Client: The target is CAAX prenyl protease 2/Lysostaphin resistance protein A-like domain-containing protein, from unclassified Porticoccaceae.

Target sequence: MYLYSINGTSYGYSLEFFLTFALLYPYVEEIVFRGLIQPALGKKLPGSNAIISNANIVTSLLFSSAHLINHSPLWALATFIPSLIYGYSMDRYKTLYAPTILHCVYNAGYFAVAGQM

Starting minibinder: SSEEKKIKKILLKFLIPLIDTVLKILDDDDDDDDDDDDEETKKAKMVLKMIKKAVKDAIDDNEASSFFSGFLFF

Here is the predicted structure of the unmutated complex.
Amino acid sequence: MYLYSINGTSYGYSLEFFLTFALLYPYVEEIVFRGLIQPALGKKLPGSNAIISNANIVTSLLFSSAHLINHSPLWALATFIPSLIYGYSMDRYKTLYAPTILHCVYNAGYFAVAGQM
Amino acid sequence: SSEEKKIKKILLKFLIPLIDTVLKILDDDDDDDDDDDDEETKKAKMVLKMIKKAVKDAIDDNEASSFFSGFLFF
Repeated sequence: MYLYSINGTSYGYSLEFFLTFALLYPYVEEIVFRGLIQPALGKKLPGSNAIISNANIVTSLLFSSAHLINHSPLWALATFIPSLIYGYSMDRYKTLYAPTILHCVYNAGYFAVAGQM
Repeated sequence: SSEEKKIKKILLKFLIPLIDTVLKILDDDDDDDDDDDDEETKKAKMVLKMIKKAVKDAIDDNEASSFFSGFLFF
């Protein structure tokens, strides 16, 4: 996903933020967390038969806590519930398409609502 | 913001032992040689170590790597 600058100012600012935060970063984040971390934990942790697996819970704790690097504690805490949903979709459908689409839609929805502010 | 920054640092300090615990879980072999780890486990460990470094930089108020400046927005 690439950022474009046309005249450098008006709507390119909004488009670049949308493409970056609604598409690019969810894609990379799900590769890291659902593509690498959650499957690796699933091989080691019991409870893989639960609706919310132990691997999902631990991955979601890491995901939520990692948001503290650049965000407030309340923001980071708010990412925990969506993360459980993304992790469930990975466990349920066994493909990165499911959690990535959910994450992209969630971010796009937030961007649309917050953009009206 | 001074109180928010203090709370953030406290929580980031607790993230370090969480990451270390996950790394220990992924290391199911006390063998000093890591050649037996599968490729996915090796990549997961590498990414966790990168996250750990970014957490330590954030605790110390160091400039975070540019990789994390916009990463993990949601």

Consultant: All structures and effects here are computed predictions, unconfirmed by experiment.

Client: What happens on mutating the binder's serine 69 to threonine and leucine 72 to histidine? Ser69 grazes target Asn70, while Leu72 packs against target Glu29, Ala66 and His67.

Consultant: Predicted affinity hardly changes, so the starting design remains the parent sequence. Thr69 still grazes target Asn70, but His72 loses the leucine's packing. The contacts don't explain why that costs so little.

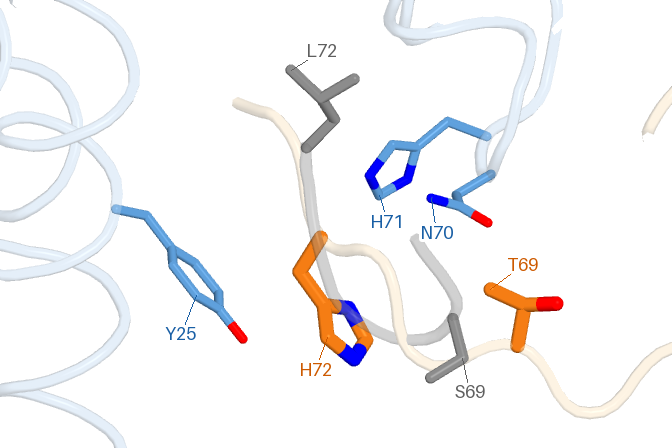
Leucine 72 to histidine and serine 69 to threonine near target Tyr25, Asn70 and His71, with old side chains overlaid in gray, new ones orange and target residues blue. Only one of the repeated predictions is pictured each time, with dashes for its possible hydrogen bonds; the description keeps to bonds found in a majority of the models.

Client: And aspartate 33 to glutamate, threonine 41 to alanine and phenylalanine 74 to leucine? Asp33 has no steady partner, Thr41 brushes target Ala40, and the terminal Phe74 rests on target Trp75 and Asn107.

Consultant: Computed binding goes up, and this variant becomes the parent sequence. Glu33 forms a salt bridge with target Lys44, perhaps through its longer reach. Leu74 adds target Tyr106 and Tyr110, while Ala41 makes no lasting contact. Binder Asp37 also pairs with target Lys43, so several gains may contribute.

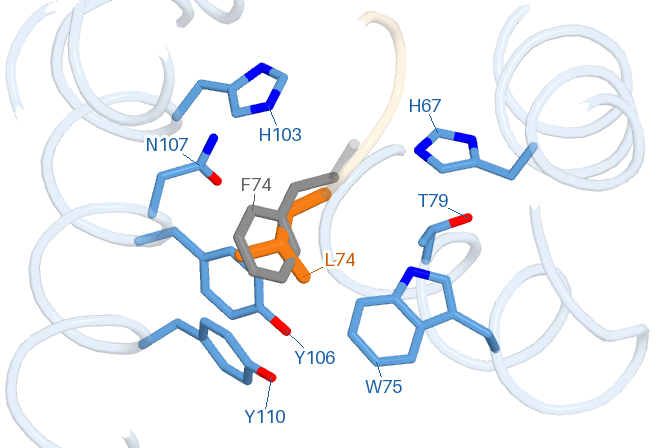
Phenylalanine 74 to leucine among target Trp75, Tyr106, Asn107 and Tyr110.

Client: What about leucine 11 to glycine, glutamate 63 to proline, phenylalanine 73 to asparagine and leucine 74 to asparagine? Leu11 touches target Leu68 and Pro73, Glu63 is free, and both tail residues meet target Trp75 and Tyr110.

Consultant: Predicted affinity decreases. Gly11 barely reaches target Leu68, and the asparagines make hydrogen bonds but leave target Trp75 and Tyr110. Lost hydrophobic packing is a likely cause.

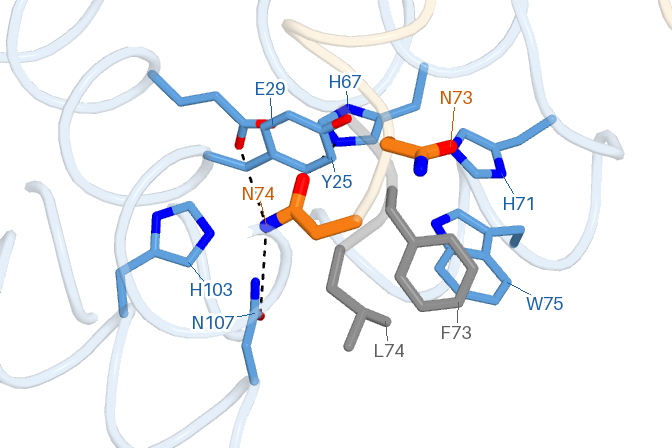
Phenylalanine 73 and leucine 74 to asparagine near target Tyr25, Trp75 and Asn107.

Client: Isoleucine 25 to aspartate with phenylalanine 71 to lysine? Ile25, in the first helix, lies against target Lys44 and Leu45, and Phe71 against target Tyr25, Val28 and Glu29.

Consultant: Computed binding goes down sharply. Asp25 only skims target Lys44, and Lys71 keeps just target Tyr25. Even near opposite charges, charged side chains seem poor substitutes for this packing.

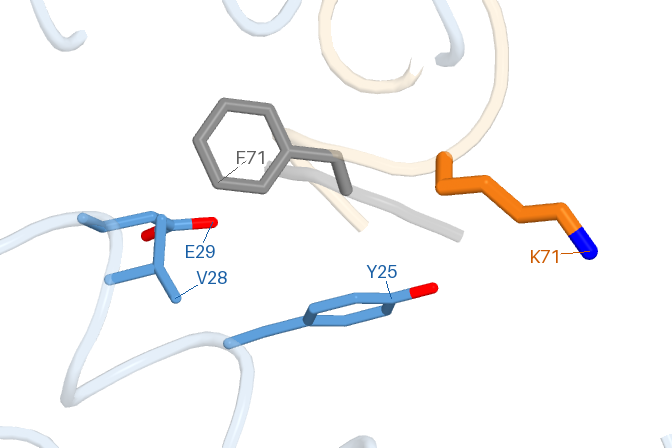
Phenylalanine 71 to lysine beside target Tyr25, Val28 and Glu29.

Client: Consider leucine 12 to phenylalanine, alanine 44 to leucine, valine 47 to isoleucine and phenylalanine 67 to tyrosine. On the target, Leu68 and Ile69 meet the first of these; Leu36, Ile37 and Ala40 lightly touch the second; Val32, Leu36 and Ile37 meet the third; and Tyr25 the fourth.

Consultant: Predicted affinity decreases greatly. The binder can't be placed reliably, so its contacts are unknown. Every replacement is larger, which suggests crowding.

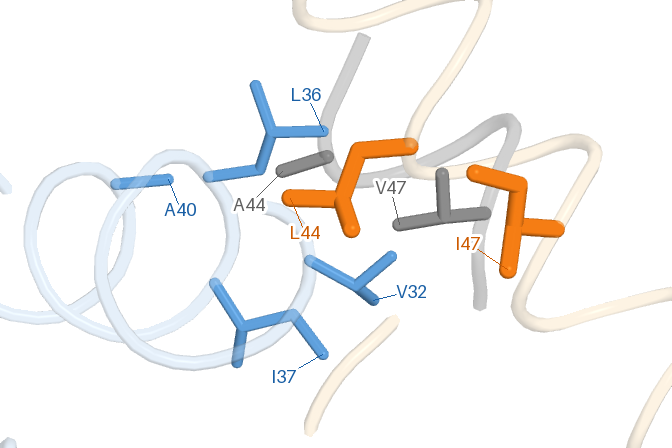
Alanine 44 to leucine and valine 47 to isoleucine near target Val32, Leu36, Ile37 and Ala40.

Client: How about lysine 8 to tryptophan, valine 22 to leucine and lysine 43 to phenylalanine? Lys8 hydrogen-bonds to target Leu68's backbone, Val22 contacts target Leu41 and Leu62, and binder Lys43 leans on target Leu36.

Consultant: Computed binding goes down. Trp8 and Phe43 keep those contacts, but Leu22 trades target Leu62 for Val58, and binder Leu18 loses target Leu61 and Leu62. Added bulk may unseat the first helix.

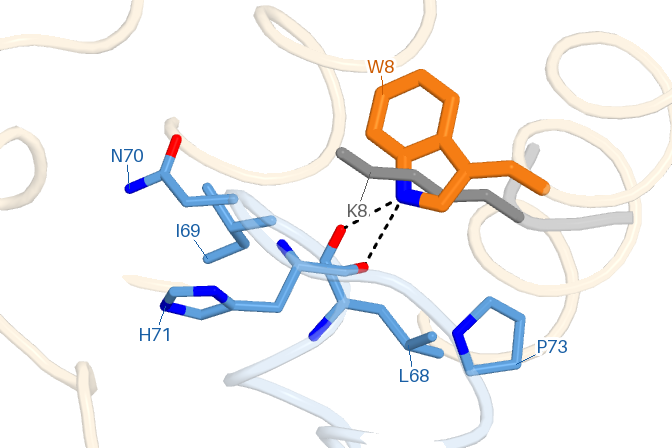
Lysine 8 to tryptophan beside target Leu68, His71 and Pro73.

Client: Glutamate 40 to proline and phenylalanine 71 to aspartate? Glu40, in the second helix, pairs with target Lys43, and Phe71 covers target Tyr25, Val28 and Glu29.

Consultant: This variant's predicted affinity decreases. Both replacements make only glancing contact, and the salt bridge disappears. Proline may disturb the helix, and Asp71 probably suits target Glu29 poorly.

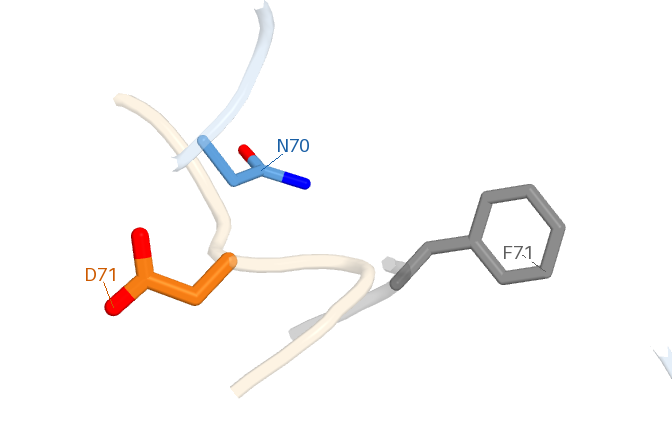
Phenylalanine 71 to aspartate, overlaid near target Asn70.

Client: What of leucine 11 to glycine with serine 69 to asparagine? Leu11 sits on target Leu68 and Pro73, while Ser69 skims target Asn70.

Consultant: Computed binding goes down. Asn69 stays peripheral, whereas Gly11 gives up the packing and binder Lys8 loses its bond to target Leu68. Glycine, lacking a side chain and tending to loosen helices, is the likelier cause.

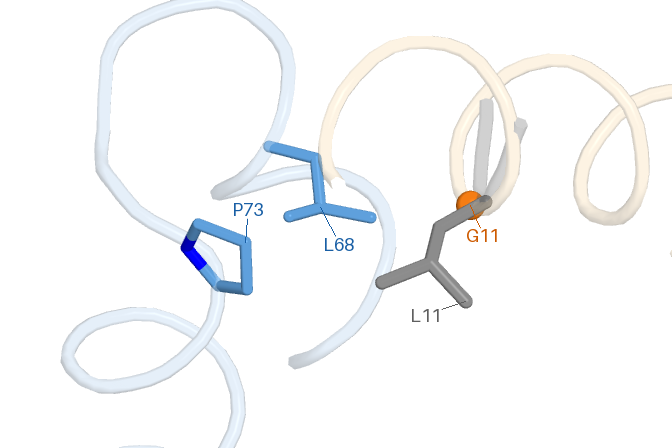
Leucine 11 to glycine opposite target Leu68 and Pro73.

Client: And leucine 11 to glutamine, glutamate 40 to lysine and alanine 44 to tyrosine? Leu11 meets target Leu68 and Pro73, Glu40 pairs with target Lys43, and Ala44 brushes target Leu36, Ile37 and Ala40.

Consultant: There is a large decrease in predicted affinity, and no dependable binding arrangement emerges. That also happens with Leu44, hinting at limited room there, though neither variant isolates the position.

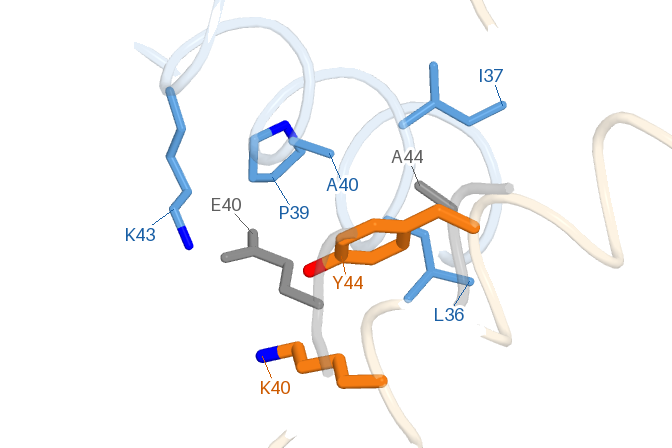
Glutamate 40 to lysine and alanine 44 to tyrosine near target Leu36, Ile37 and Lys43.

Client: Leucine 12 to histidine, isoleucine 25 to lysine and alanine 58 to leucine? Leu12 touches target Leu68 and Ile69, Ile25 target Lys44 and Leu45, and Ala58 target Ile69.

Consultant: Computed binding goes down steeply. Lys25 and Leu58 retain their partners, but His12 disengages and the binder shifts. Leu12 may help anchor the first helix.

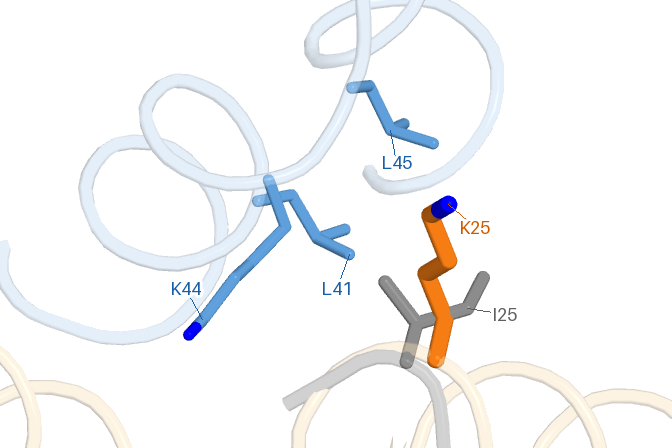
Isoleucine 25 to lysine beside target Leu41, Lys44 and Leu45.

Client: Take leucine 11 to alanine, isoleucine 19 to proline, valine 47 to isoleucine and phenylalanine 73 to leucine. Their respective target contacts include Leu68 and Pro73; Leu62, faintly; Val32, Leu36 and Ile37; and Phe21, Trp75 and Tyr110.

Consultant: Predicted affinity decreases substantially. Ala11, Ile47 and Leu73 all pack less. Pro19 still grazes target Leu62 but probably distorts the first helix, since proline can't donate a backbone hydrogen bond.

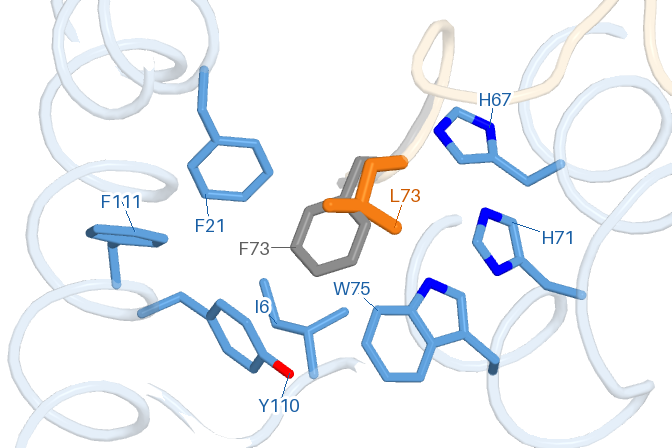
Phenylalanine 73 to leucine among target Phe21, His71, Trp75 and Tyr110.

Client: What about aspartate 38 to lysine and glutamate 40 to threonine? Asp38 has no stable contact, while Glu40 touches target Pro39 and Ala40 and pairs with target Lys43.

Consultant: Predicted affinity increases, and both mutations enter the parent sequence. Thr40 packs against target Leu36, and binder Ala44 settles onto target Ile37. That fit, or less repulsion within this acidic stretch of the binder, may outweigh the lost salt bridge.

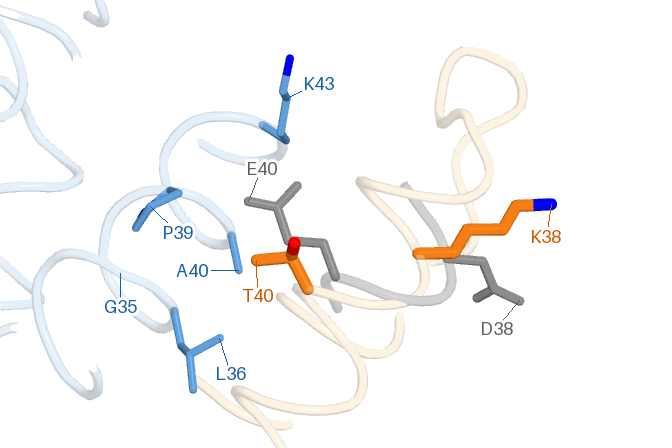
Aspartate 38 to lysine and glutamate 40 to threonine near target Leu36, Pro39 and Lys43.

Client: Lysine 13 to arginine and alanine 58 to valine? Lys13 has no steady partner, and Ala58 rests on target Ile69.

Consultant: Computed binding holds level, and the parent sequence stays. Arg13 remains unengaged and Val58 keeps target Ile69, so both appear tolerated.

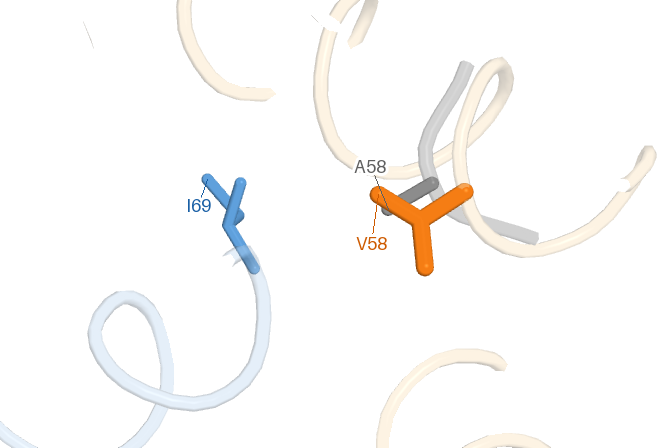
Alanine 58 to valine beside target Ile69.

Client: And leucine 11 to glutamine, leucine 12 to isoleucine and leucine 18 to arginine? Between them, these leucines cover target Leu61, Leu62, Leu68, Ile69 and Pro73.

Consultant: Computed binding goes down. Gln11 and Ile12 both lose target Leu68, and Arg18 exchanges its packing for a hydrogen bond to target Ser65. This greasy surface seems to prefer leucine's shape and hydrophobicity.

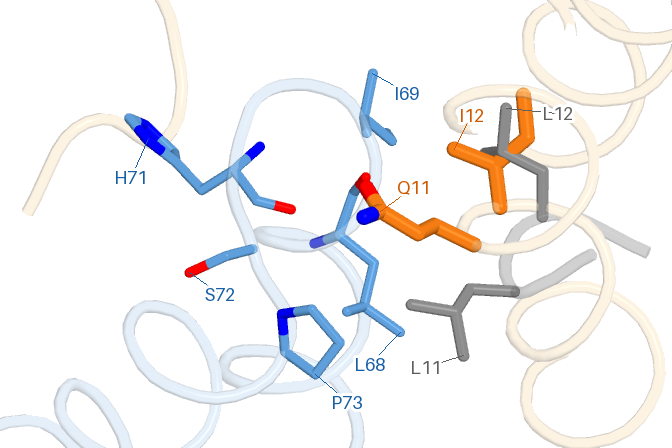
Leucine 11 to glutamine and leucine 12 to isoleucine, overlaid near target Leu68, Ile69 and Pro73.

Client: How do lysine 8 to tyrosine, leucine 72 to glutamate and phenylalanine 73 to valine fare? Lys8 bonds to target Leu68's backbone, Leu72 nestles among target residues including Glu29, Phe33 and Phe63, and Phe73 meets target Phe21 and Trp75.

Consultant: Predicted affinity decreases sharply. Tyr8 keeps the bond, but Glu72 loses its packing and Val73 moves to target Tyr25 and Glu29. Since histidine is tolerated at 72, negative charge near target Glu29 may be the problem.

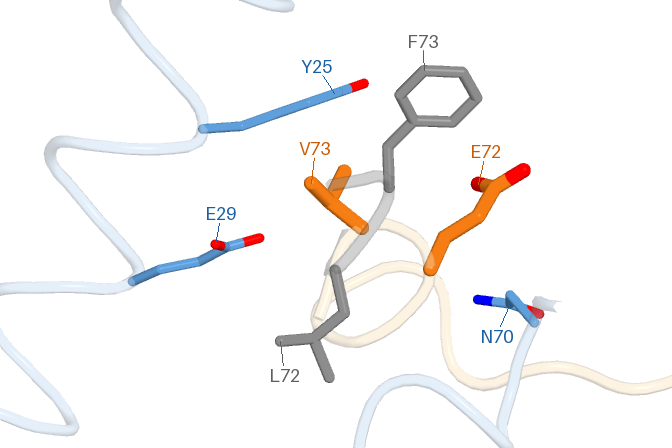
Leucine 72 to glutamate and phenylalanine 73 to valine, overlaid near target Tyr25, Glu29 and Asn70.

Client: Valine 47 to isoleucine with phenylalanine 73 to lysine? Val47 now touches target Val32, and Phe73 target Phe21, His71, Trp75 and Tyr110.

Consultant: Computed binding is essentially unchanged, so neither is kept. Ile47 retains target Val32, while Lys73 lies against target Phe21 and makes a backbone hydrogen bond with target His71. Position 73 apparently needs no aromatic ring.

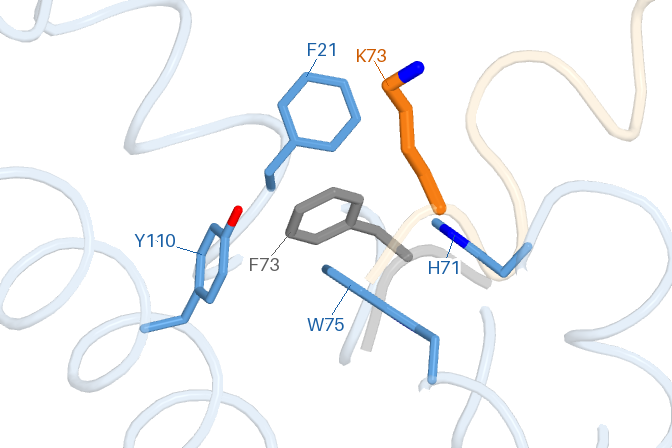
Phenylalanine 73 to lysine near target Phe21, His71 and Trp75.

Client: What of valine 55 to alanine, serine 69 to lysine and phenylalanine 73 to glutamine? Val55 contacts target Ile69, Ser69 grazes target Asn70, and Phe73 sits in that same aromatic cluster.

Consultant: Predicted affinity stays about the same, and the parent sequence stands. Ala55 still reaches target Ile69, and Lys69 has no steady partner. Gln73 meets target Phe21, Asn70 and His71, perhaps offsetting the lost ring.

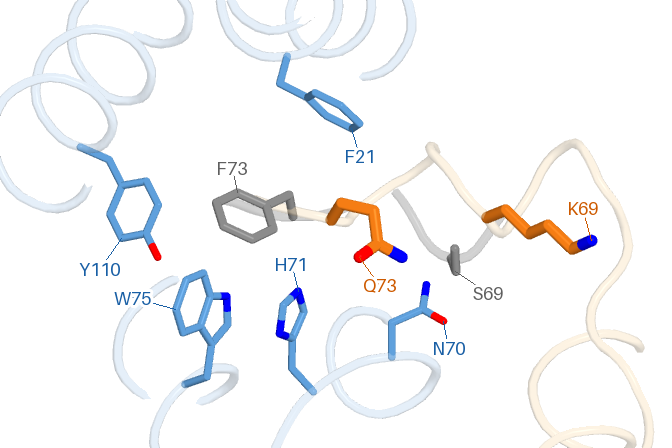
Phenylalanine 73 to glutamine and serine 69 to lysine near target Phe21, Asn70 and His71.

Client: And aspartate 28 to lysine, alanine 58 to valine, alanine 64 to proline and phenylalanine 73 to glutamine? Asp28's backbone bonds to target Lys44, Ala58 touches target Ile69, Ala64 brushes target Asn70, and Phe73 meets target Phe21, His71, Trp75 and Tyr110.

Consultant: Computed binding goes up, and all four are carried forward. Lys28 and Val58 keep the old contacts, Pro64 skims target Ile69, and Gln73 hydrogen-bonds to target Asn70. Val58 and Gln73 each appear in neutral variants, so the gain may involve Lys28's charge, loop stiffening by Pro64, or the combination.

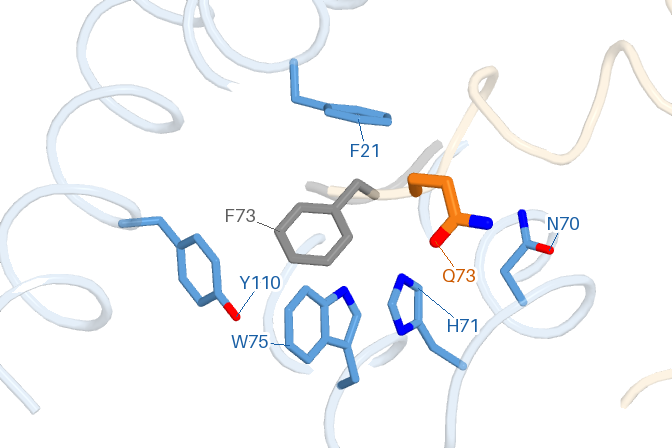
Phenylalanine 73 to glutamine beside target Phe21, Asn70 and His71.

Client: Which design is best overall?

Consultant: That variant, whose predicted affinity is far above the starting design's: SSEEKKIKKILLKFLIPLIDTVLKILDKDDDDEDDDDKETAKKAKMVLKMIKKAVKDVIDDNEPSSFFSGFLQL

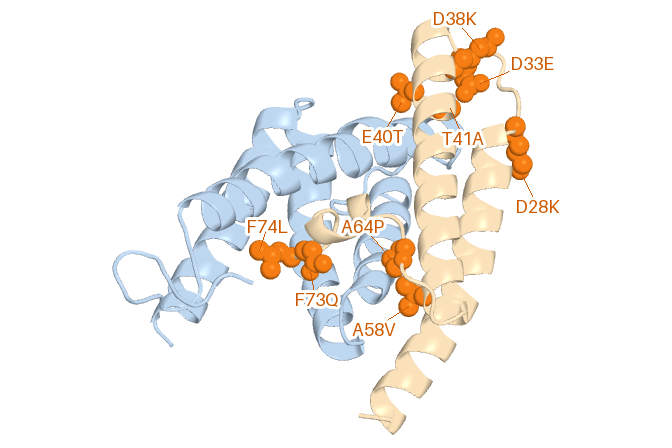
The whole final complex, with the target pale blue, the binder pale orange and mutated side chains as orange spheres.

Client: So what does this target want from a binder?

Consultant: The predictions favor a hydrophobic face on the first helix: Leu11 and Leu12 against target Leu68, and Leu18, Val22, Ile25 and Leu26 along target Leu61, Leu62, Leu41 and Leu45. In the second helix, they favor compact Thr40 and Ala44 beside target Leu36, and modest nonpolar residues at 55 and 58 against target Ile69. Acidic Glu33 and Asp37 complement target Lys44 and Lys43.

In the tail, they favor Phe71 on target Tyr25 and Val28, Leu72 near target Phe33 and Phe63, and Leu74 against target Trp75 and Tyr110, while position 73 accepts glutamine or lysine. They disfavor glycine, proline or polar replacements on the first helix's hydrophobic face, bulk at 44, charge at 71 and an acid at 72. Because every variant combines mutations, each preference remains an inference.